# A minibinder along a strand of a YkgJ family protein

A tyrosine stands at the start of the target strand against which this minibinder was modelled. The target is a YkgJ family cysteine cluster protein from a Xanthomonadales bacterium. All structures and binding outcomes here were computer predictions, never measured in an assay.

Target sequence: MTERKCFPCNACCQGWMISSVVEMAPGKPCQHCISEGCAIYPDRPRIPCQIYRCAWLREDGGLPEDFRPDICGAIVSLGRVWNGWTVIRATPTGAEIPGATLDWIKAYAVRLNTPLMIQQNLVEDGQYGAAKILGYGPPEFVAAVRNAINVDDIIKL

Starting binder: MTIDLSGFENLGVRSIRVSAKNEDYLVLRVEMKDGSSFYIIMTEDTLVAYIVVEDDPDDPDLLDAVRKIRRALRKNIRELFRELLRLR

Here is the predicted structure of the unmutated complex.
């Protein structure tokens, strides 16, 4: 097997990522999200669903087989730009990233010599209400994360 | 712009100010009396808090305060949003 496909992963569709195109957010799964993946997988909207490829799916991602988001508990994204930084972003597929997965992702970011930004989305009373933002990297990156939050910092597809 | 703090002081808030805005949303910076701070992105009907942490993955006292502050702002969210958006 030389090519990865999302099926049966449904992590992005579960609403841990945010998209107004398919109307999903934490606590509001996409209408096409089913337990086995995306019900319309071959016919997914080109933007955002076909264009977005998580690090596990990407050939250049270098993530192990068991780092498919629904298995490892995190969605990892490469090639994201934030405030002039190229960053690795990670989002839990639950309340938080499991400790072993987080340790692996931190080491992965070090190996890639790239800062890591984590957004842990929190659901309150069935609705998206808060996010914890964590930055790992050089001191200047960590300071920038501490001081600069806006709507563009929300992890989206 | 600084929001009137009557009604928020007993929640541990030092200040709430509008740090950015456009026609669709506001960014509020909330500074707590204990020195912590966080942001809220506010629309006419939504409030989402963004909490920057360094090494502590869980601070239940801060999270509880955030929830209470969000609920207080939500009581008149539509009117508050429109009022803050107009103040230029």
């Amino acid at each position: 097997m030389t090519e990865r496909k999302c099926f049966p992963c449904n992590a992005c569709c579960q609403g841990w990522m945010i998209s107004s195109v398919v109307e999903m957010a934490p606590g509001k799964p996409c209408q096409h999200c089913i337990s086995e993946g995306c019900a319309i997988y071959p016919d997914r909207p080109r933007i955002p669903c076909q264009i977005y490829r998580c690090a596990w799916l990407r050939e250049d991602g270098g993530l192990p087989e068991d780092f498919r988001p629904d298995i490892c508990g995190a969605i990892v994204s490469l090639g994201r730009v934030w405030n002039g930084w190229t960053v690795i972003r990670a989002t839990p597929t639950g309340a938080e990233i499991p400790g072993a997965t987080l340790d692996w992702i931190k080491a992965y970011a070090v190996r890639l010599n790239t800062p890591l930004m984590i957004q842990q989305n929190l659901v309150e009373d069935g609705q998206y209400g808060a996010a914890k933002i964590l930055g790992y990297g050089p001191p200047e990156f960590v300071a920038a994360v501490r001081n600069a939050i806006n709507v563009d910092d929300i992890i989206k597809l | 712009m600084t929001i009137d703090l009557s009604g928020f002081e007993n929640l541990g808030v030092r200040s709430i100010r509008v740090s950015a805005k456009n026609e669709d949303y506001l960014v509020l910076r909330v500074e707590m009396k204990d020195g912590s701070s966080f942001y809220i992105i506010m629309t006419e009907d939504t409030l989402v808090a963004y909490i920057v942490v360094e090494d502590d993955p869980d601070d239940p006292d801060l999270l509880d305060a955030v929830r209470k502050i969000r609920r207080a702002l939500r009581k008149n969210i539509r009117e508050l949003f429109r009022e803050l958006l107009r103040l230029r």

Initially, binder strand 4 paired its backbone with target Gly129, Ala131 and Ile133, just beyond Tyr128. Each variant changed the binder and was compared with the current lead, the best design up to that point.

## Strand 4 and the following loop

P57D replaced a loop proline whose backbone hydrogen-bonded to target Lys132. The change was expected to enhance affinity and was carried forward. Asp57 made no steady contact, but binder Val53 now packed against Lys132 and binder Asp56 took up a backbone hydrogen bond to it. Removing the rigid proline may have let the loop settle.

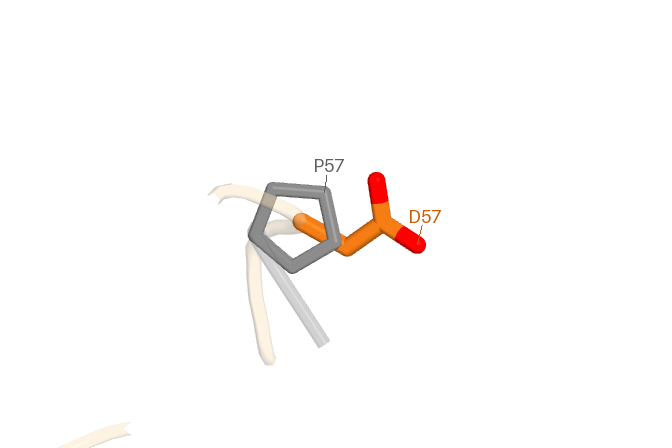
P57D, with no target residue near enough to draw; close-ups show old side chains in gray, new ones in orange and target residues in blue. In every panel, a dashed line is a polar contact in that particular model; the description keeps to bonds found in a majority of the models.

E54Y altered a glutamate resting against target Arg146. Expected affinity fell. Tyrosine still touched the arginine but offered no opposite charge, and distant contacts with target Ile18, Pro26 and Lys28 disappeared. An acid probably suited this neighbor better.

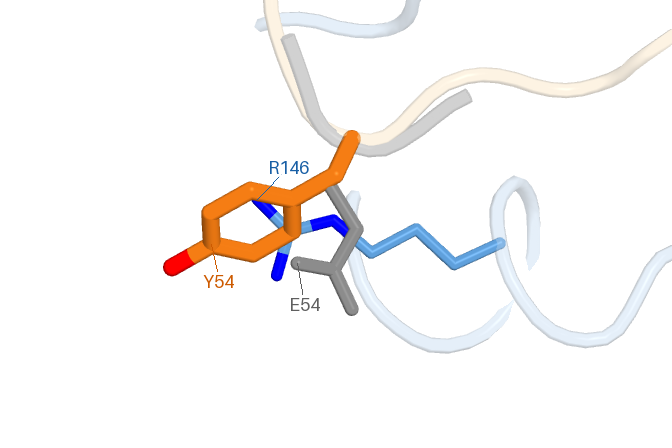
E54Y beside target Arg146.

V52F enlarged a strand 4 valine that touched target Val145 and Arg146. This variant was expected to enhance affinity and became the current lead. The ring reached target Ile133, Val145, Ala148, Val151 and Ile154, apparently filling a hydrophobic pocket that valine was too short to occupy.

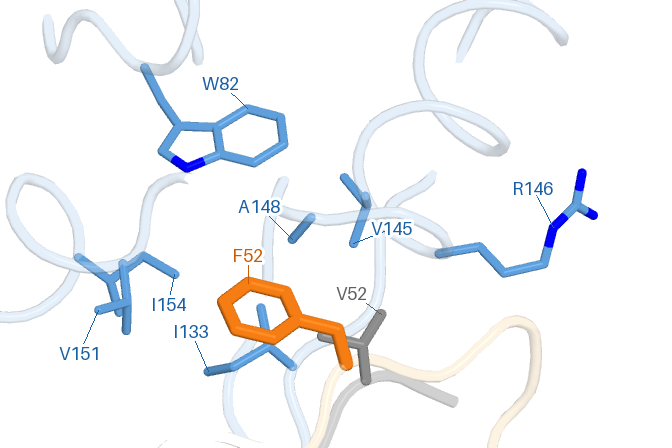
V52F among target Trp82, Ile133, Val145, Ala148, Val151 and Ile154.

In I41V+V48F+D55E, the old Ile41 touched target Ile155, Val48 lay on target Pro26 and Tyr128 through Ala130, and Asp55 grazed target Leu134. Together the changes were expected to enhance affinity, and all were kept. Val41 and Glu55 retained the old contacts, while Phe48 extended to target Trp16, Gly27 and Ala131. Broader packing was a plausible cause, though no change was tested alone.

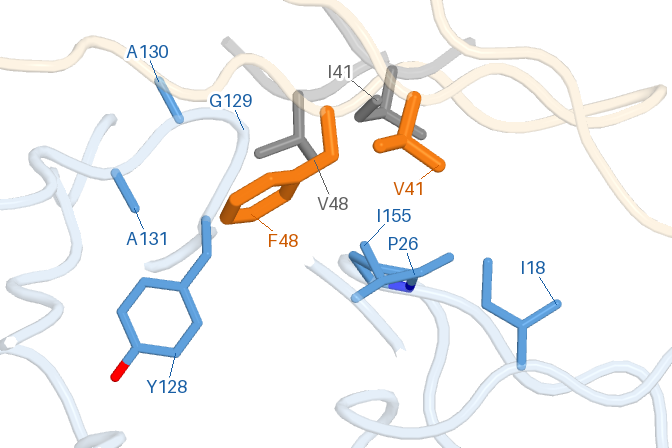
V48F and I41V with target Ile18, Pro26, Tyr128 through Ala131, and Ile155.

## Strands 3 and 4 and nearby loops

Y39A+T46R+D58F removed a tyrosine that hydrogen-bonded to the target's Ala148 backbone and packed on its Val151, a threonine against target Lys28, and an aspartate salt-bridged to target Lys132. The combination was expected to reduce affinity. Ala39 scarcely reached Val151, Arg46 lay on target Ala25, and Phe58 packed against target Leu122 and Lys132. Losing the tyrosine or the charge pair could have been responsible.

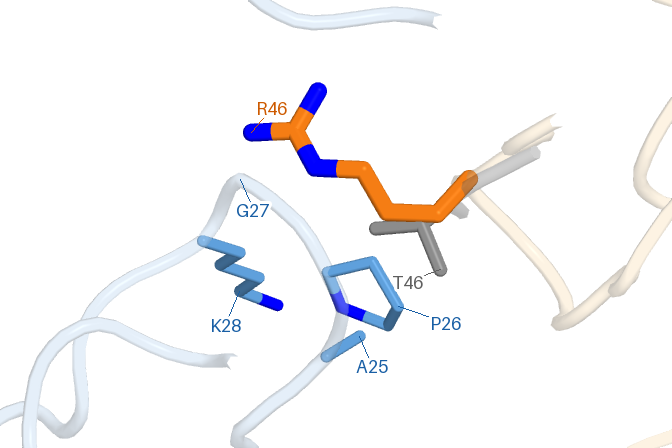
T46R near target Ala25, Pro26, Gly27 and Lys28.

F52Y added a hydroxyl to the ring seated between target Ile133, Val145, Ala148, Val151 and Ile154. A large reduction in affinity was expected. Tyr52 hydrogen-bonded to the Ala148 backbone but left Val151 and Ile154, and binder Tyr39 lost its own bond to Ala148. Satisfying the polar group seemed to draw the ring out of its nonpolar seat.

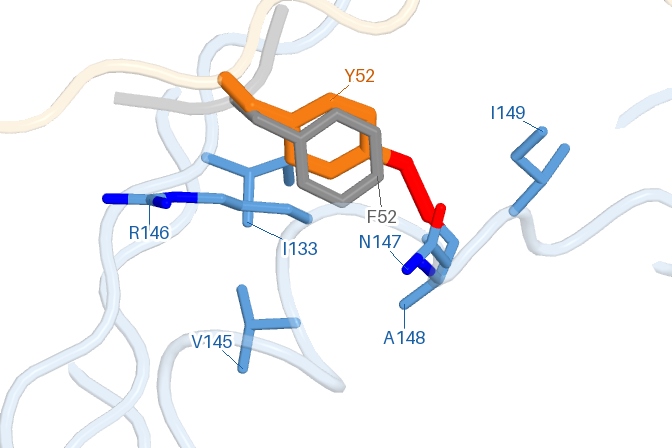
F52Y with target Ile133 and Val145 through Ile149.

L47N+F48H+E54D changed a leucine grazing target Gly129, the ring spanning target Trp16, Pro26 and Tyr128, and a glutamate then salt-bridged to target Arg146. Expected affinity declined. Asn47 and Asp54 preserved the old contacts, whereas His48 lost target Trp16, Gly27 and Tyr128. The smaller, more polar ring was a likely but unisolated cause.

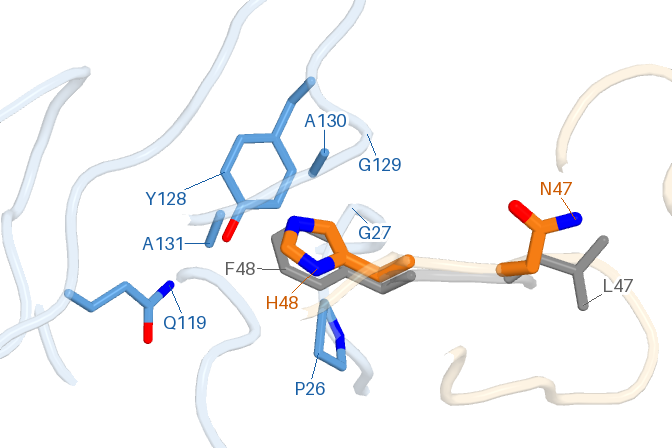
F48H and L47N near target Pro26, Gly27 and Tyr128 through Ala131.

E23P+Y39A+E83R replaced two glutamates with no steady target contact and the tyrosine touching target Ala148 and Val151. This set was expected to reduce affinity sharply. None of the new residues held a steady contact, and the binder shifted, losing packing on target Ile18 and Ile155. The missing tyrosine may have mattered, but the other changes could have disturbed the binder's fold.

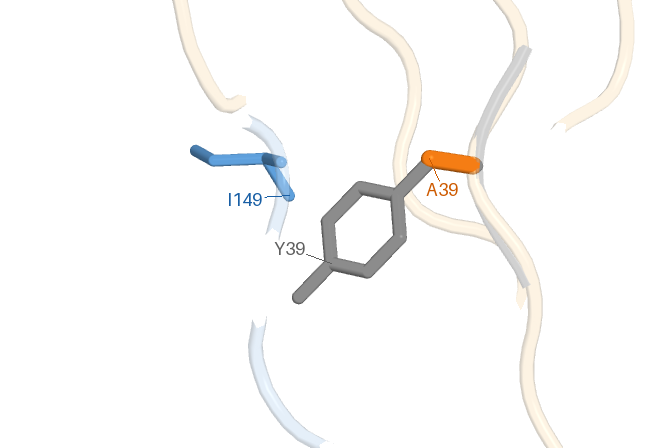
Y39A near target Ile149.

T46R, tested alone, replaced the threonine against target Lys28. Expected affinity was essentially unchanged, so the current lead stayed. Arg46 packed on target Ala25 and hydrogen-bonded to the target backbone at Pro26 and Tyr128, with no evident benefit. This suggested that the loss with Y39A+T46R+D58F came from the other two changes.

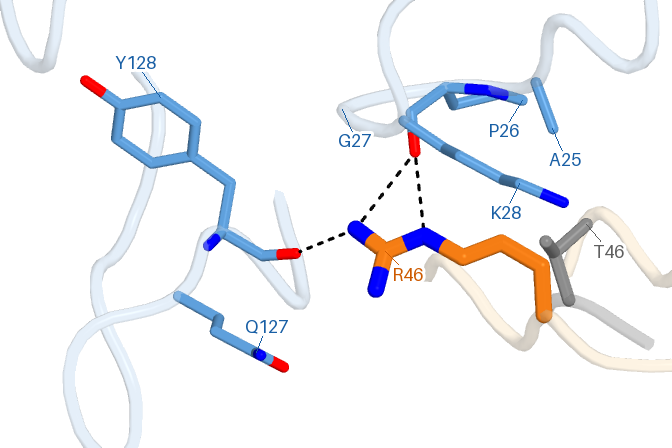
T46R with target Ala25 through Lys28, Gln127 and Tyr128.

## Helix 1 and the interface rim

R67L removed a helix 1 arginine salt-bridged to target Glu124. Affinity was expected to hold about level, and the change was not kept. Leucine still packed against Glu124, while binder Arg71 formed a replacement salt bridge, perhaps compensating.

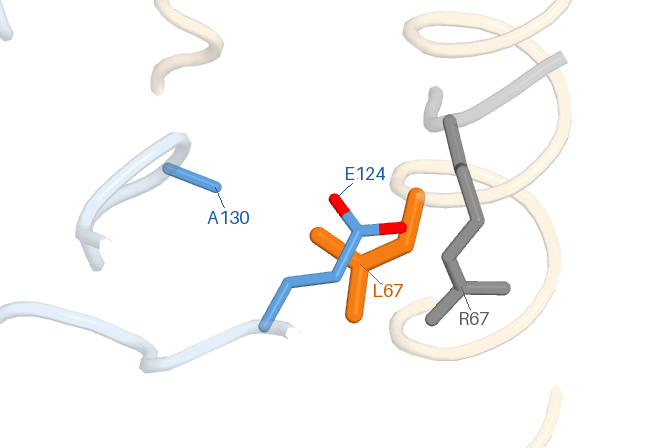
R67L beside target Glu124 and Ala130.

D57H exchanged an aspartate that only brushed target Lys132. It was expected to reduce affinity. Histidine made equally little contact, and binder Phe48 lost target Trp16. The local contacts did not explain the result, although negative charge near the lysine may have helped.

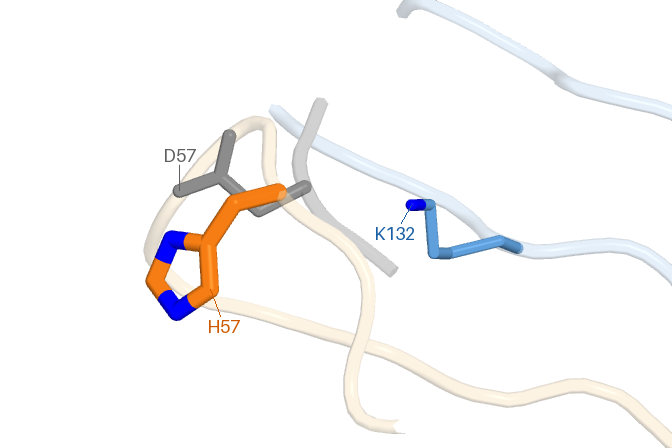
D57H near target Lys132.

Y25L shortened a strand 2 tyrosine that lay across target Ile18 and Ile155. A drop in affinity was expected. Leucine kept only Ile155, and the binder shifted, breaking its Tyr39 bond to target Ala148 and its Asp45 salt bridge to target Lys28. Spanning both isoleucines probably helped hold the binder in place.

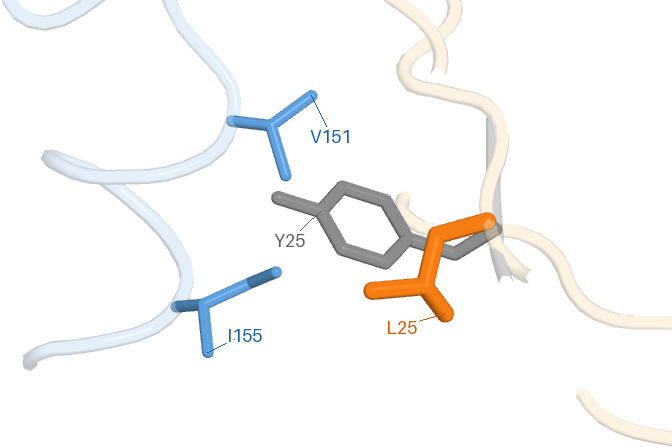
Y25L with target Val151 and Ile155.

E54Y+D58N+L63R removed the acids paired with target Arg146 and Lys132, along with a leucine grazing target Leu122. The variant was expected to reduce affinity. Tyr54 packed on target Val142 and Arg146, Asn58 had no steady contact, Arg63 lay against Leu122, and the binder moved. Losing both salt bridges was a plausible reason, consistent with the earlier result for E54Y alone.

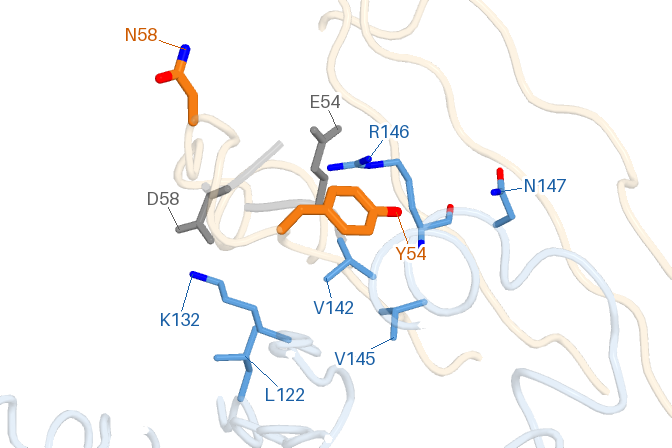
E54Y and D58N near target Leu122, Lys132, Val142 and Arg146.

Y39F took the hydroxyl from the tyrosine bonded to target Ala148 and packed on target Val151. Little change in affinity was expected, and tyrosine was retained. Phe39 lay along target Ala148 through Val151 without the hydrogen bond, suggesting that ring packing was enough here.

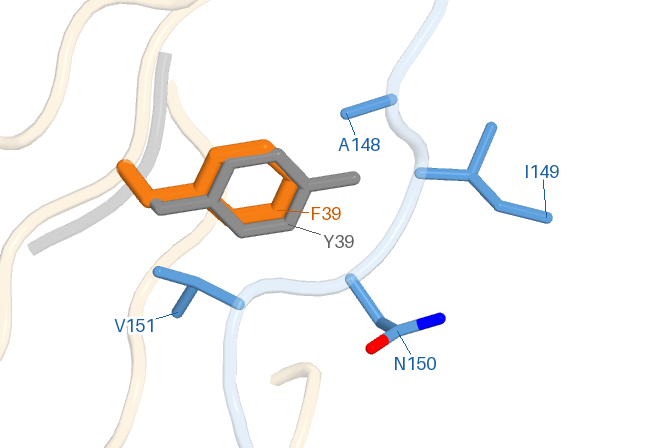
Y39F against target Ala148, Ile149, Asn150 and Val151.

R67N again replaced the arginine paired with target Glu124. Expected affinity stayed about the same, as did the current lead. Asparagine hydrogen-bonded to Glu124. With leucine also tolerated, this particular salt bridge appeared dispensable.

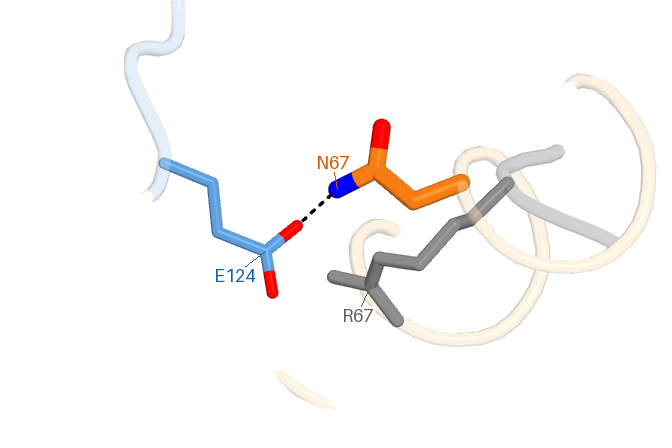
R67N beside target Glu124.

Y39V+R67H+R70F changed the tyrosine on target Ala148 and Val151, the arginine on target Glu124, and another arginine hydrogen-bonded to the target's Gly129 backbone. The trio was expected to reduce affinity. Val39 touched only Val151, His67 made no steady contact, and Phe70 packed on target Tyr128 and Gly129 without the hydrogen bond. Given the tolerance at binder position 67, the other changes were likelier causes.

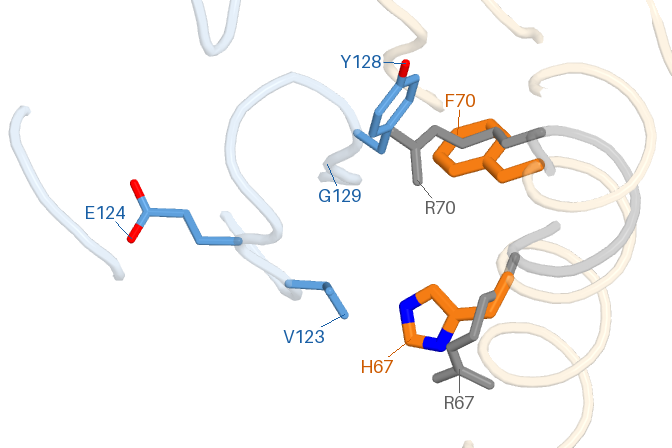
R70F and R67H near target Val123, Glu124, Tyr128 and Gly129.

## The hydrophobic face

T43M lengthened a loop threonine that lightly touched target Ala25. No appreciable effect on affinity was expected, and it was not adopted. Methionine merely skimmed target Ile18 and Ala25, probably burying too little surface to matter.

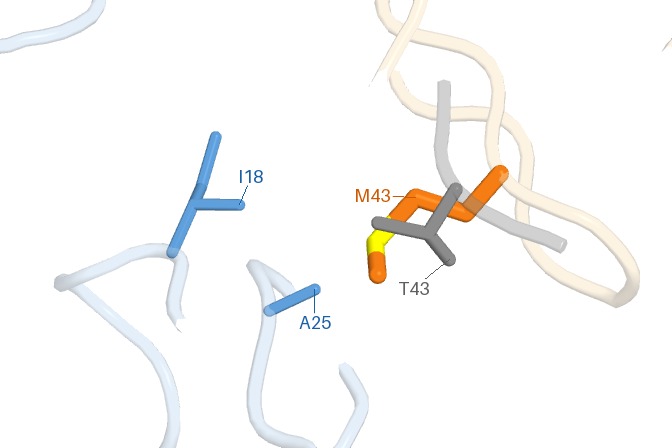
T43M near target Ile18 and Ala25.

F52L replaced the ring enclosed by target Ile133, Val145, Ala148, Val151 and Ile154. Expected affinity fell steeply. Leucine touched only target Ile133 and Arg146, and the binder shifted, losing contacts with target Ile18, Lys28 and Ala148. Hydrophobicity alone seemed insufficient without the ring's reach and flat shape.

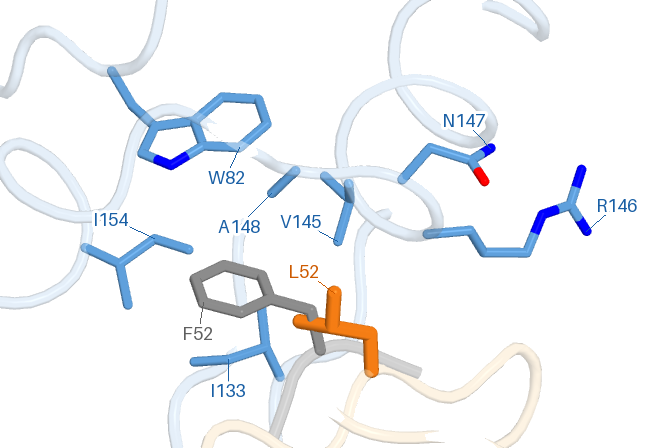
F52L among target Trp82, Ile133, Val145, Arg146, Ala148 and Ile154.

## The whole interface

The best design combined I41V+V48F+V52F+D55E+P57D. It had a confidently modelled interface and was expected to enhance affinity greatly over the starting binder.

Final binder: MTIDLSGFENLGVRSIRVSAKNEDYLVLRVEMKDGSSFYIVMTEDTLFAYIFVEEDDDDPDLLDAVRKIRRALRKNIRELFRELLRLR

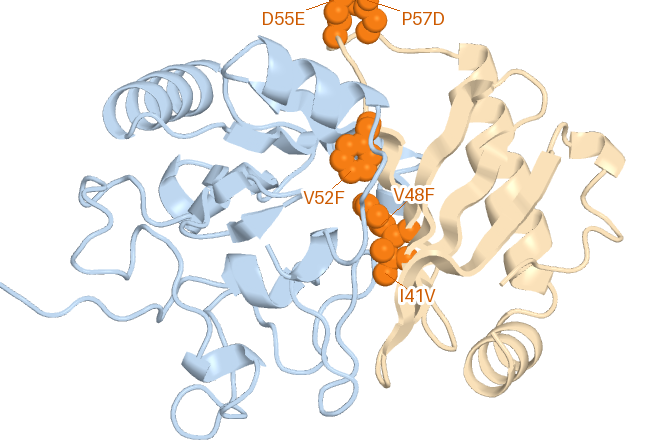
The final complex, with the target in pale blue, the binder in pale orange and side chains that differ from the start as orange spheres.

The predictions favored a binder whose residues 49, 51 and 53 paired through their backbones with target Gly129, Ala131 and Ile133, flanked by aromatic side chains. The clearest preference was for binder Phe52 in the pocket formed by target Ile133, Val145, Ala148, Val151 and Ile154. Binder Tyr25 was favored over leucine across target Ile18 and Ile155. Variants with several changes also pointed, less firmly, to binder Phe48 over target Trp16, Pro26 and Tyr128, and to tyrosine or phenylalanine at binder position 39 beside target Val151.

In the loop after strand 4, the predictions favored acids near target Arg146 and Lys132, namely binder Glu54, Asp57 and possibly Asp58. Binder positions 43, 46 and 67 tolerated the single changes tried without gaining from them. The predictions argued against a hydroxyl or a smaller side chain at position 52, trimming the other interface rings, and giving up the loop's negative charge.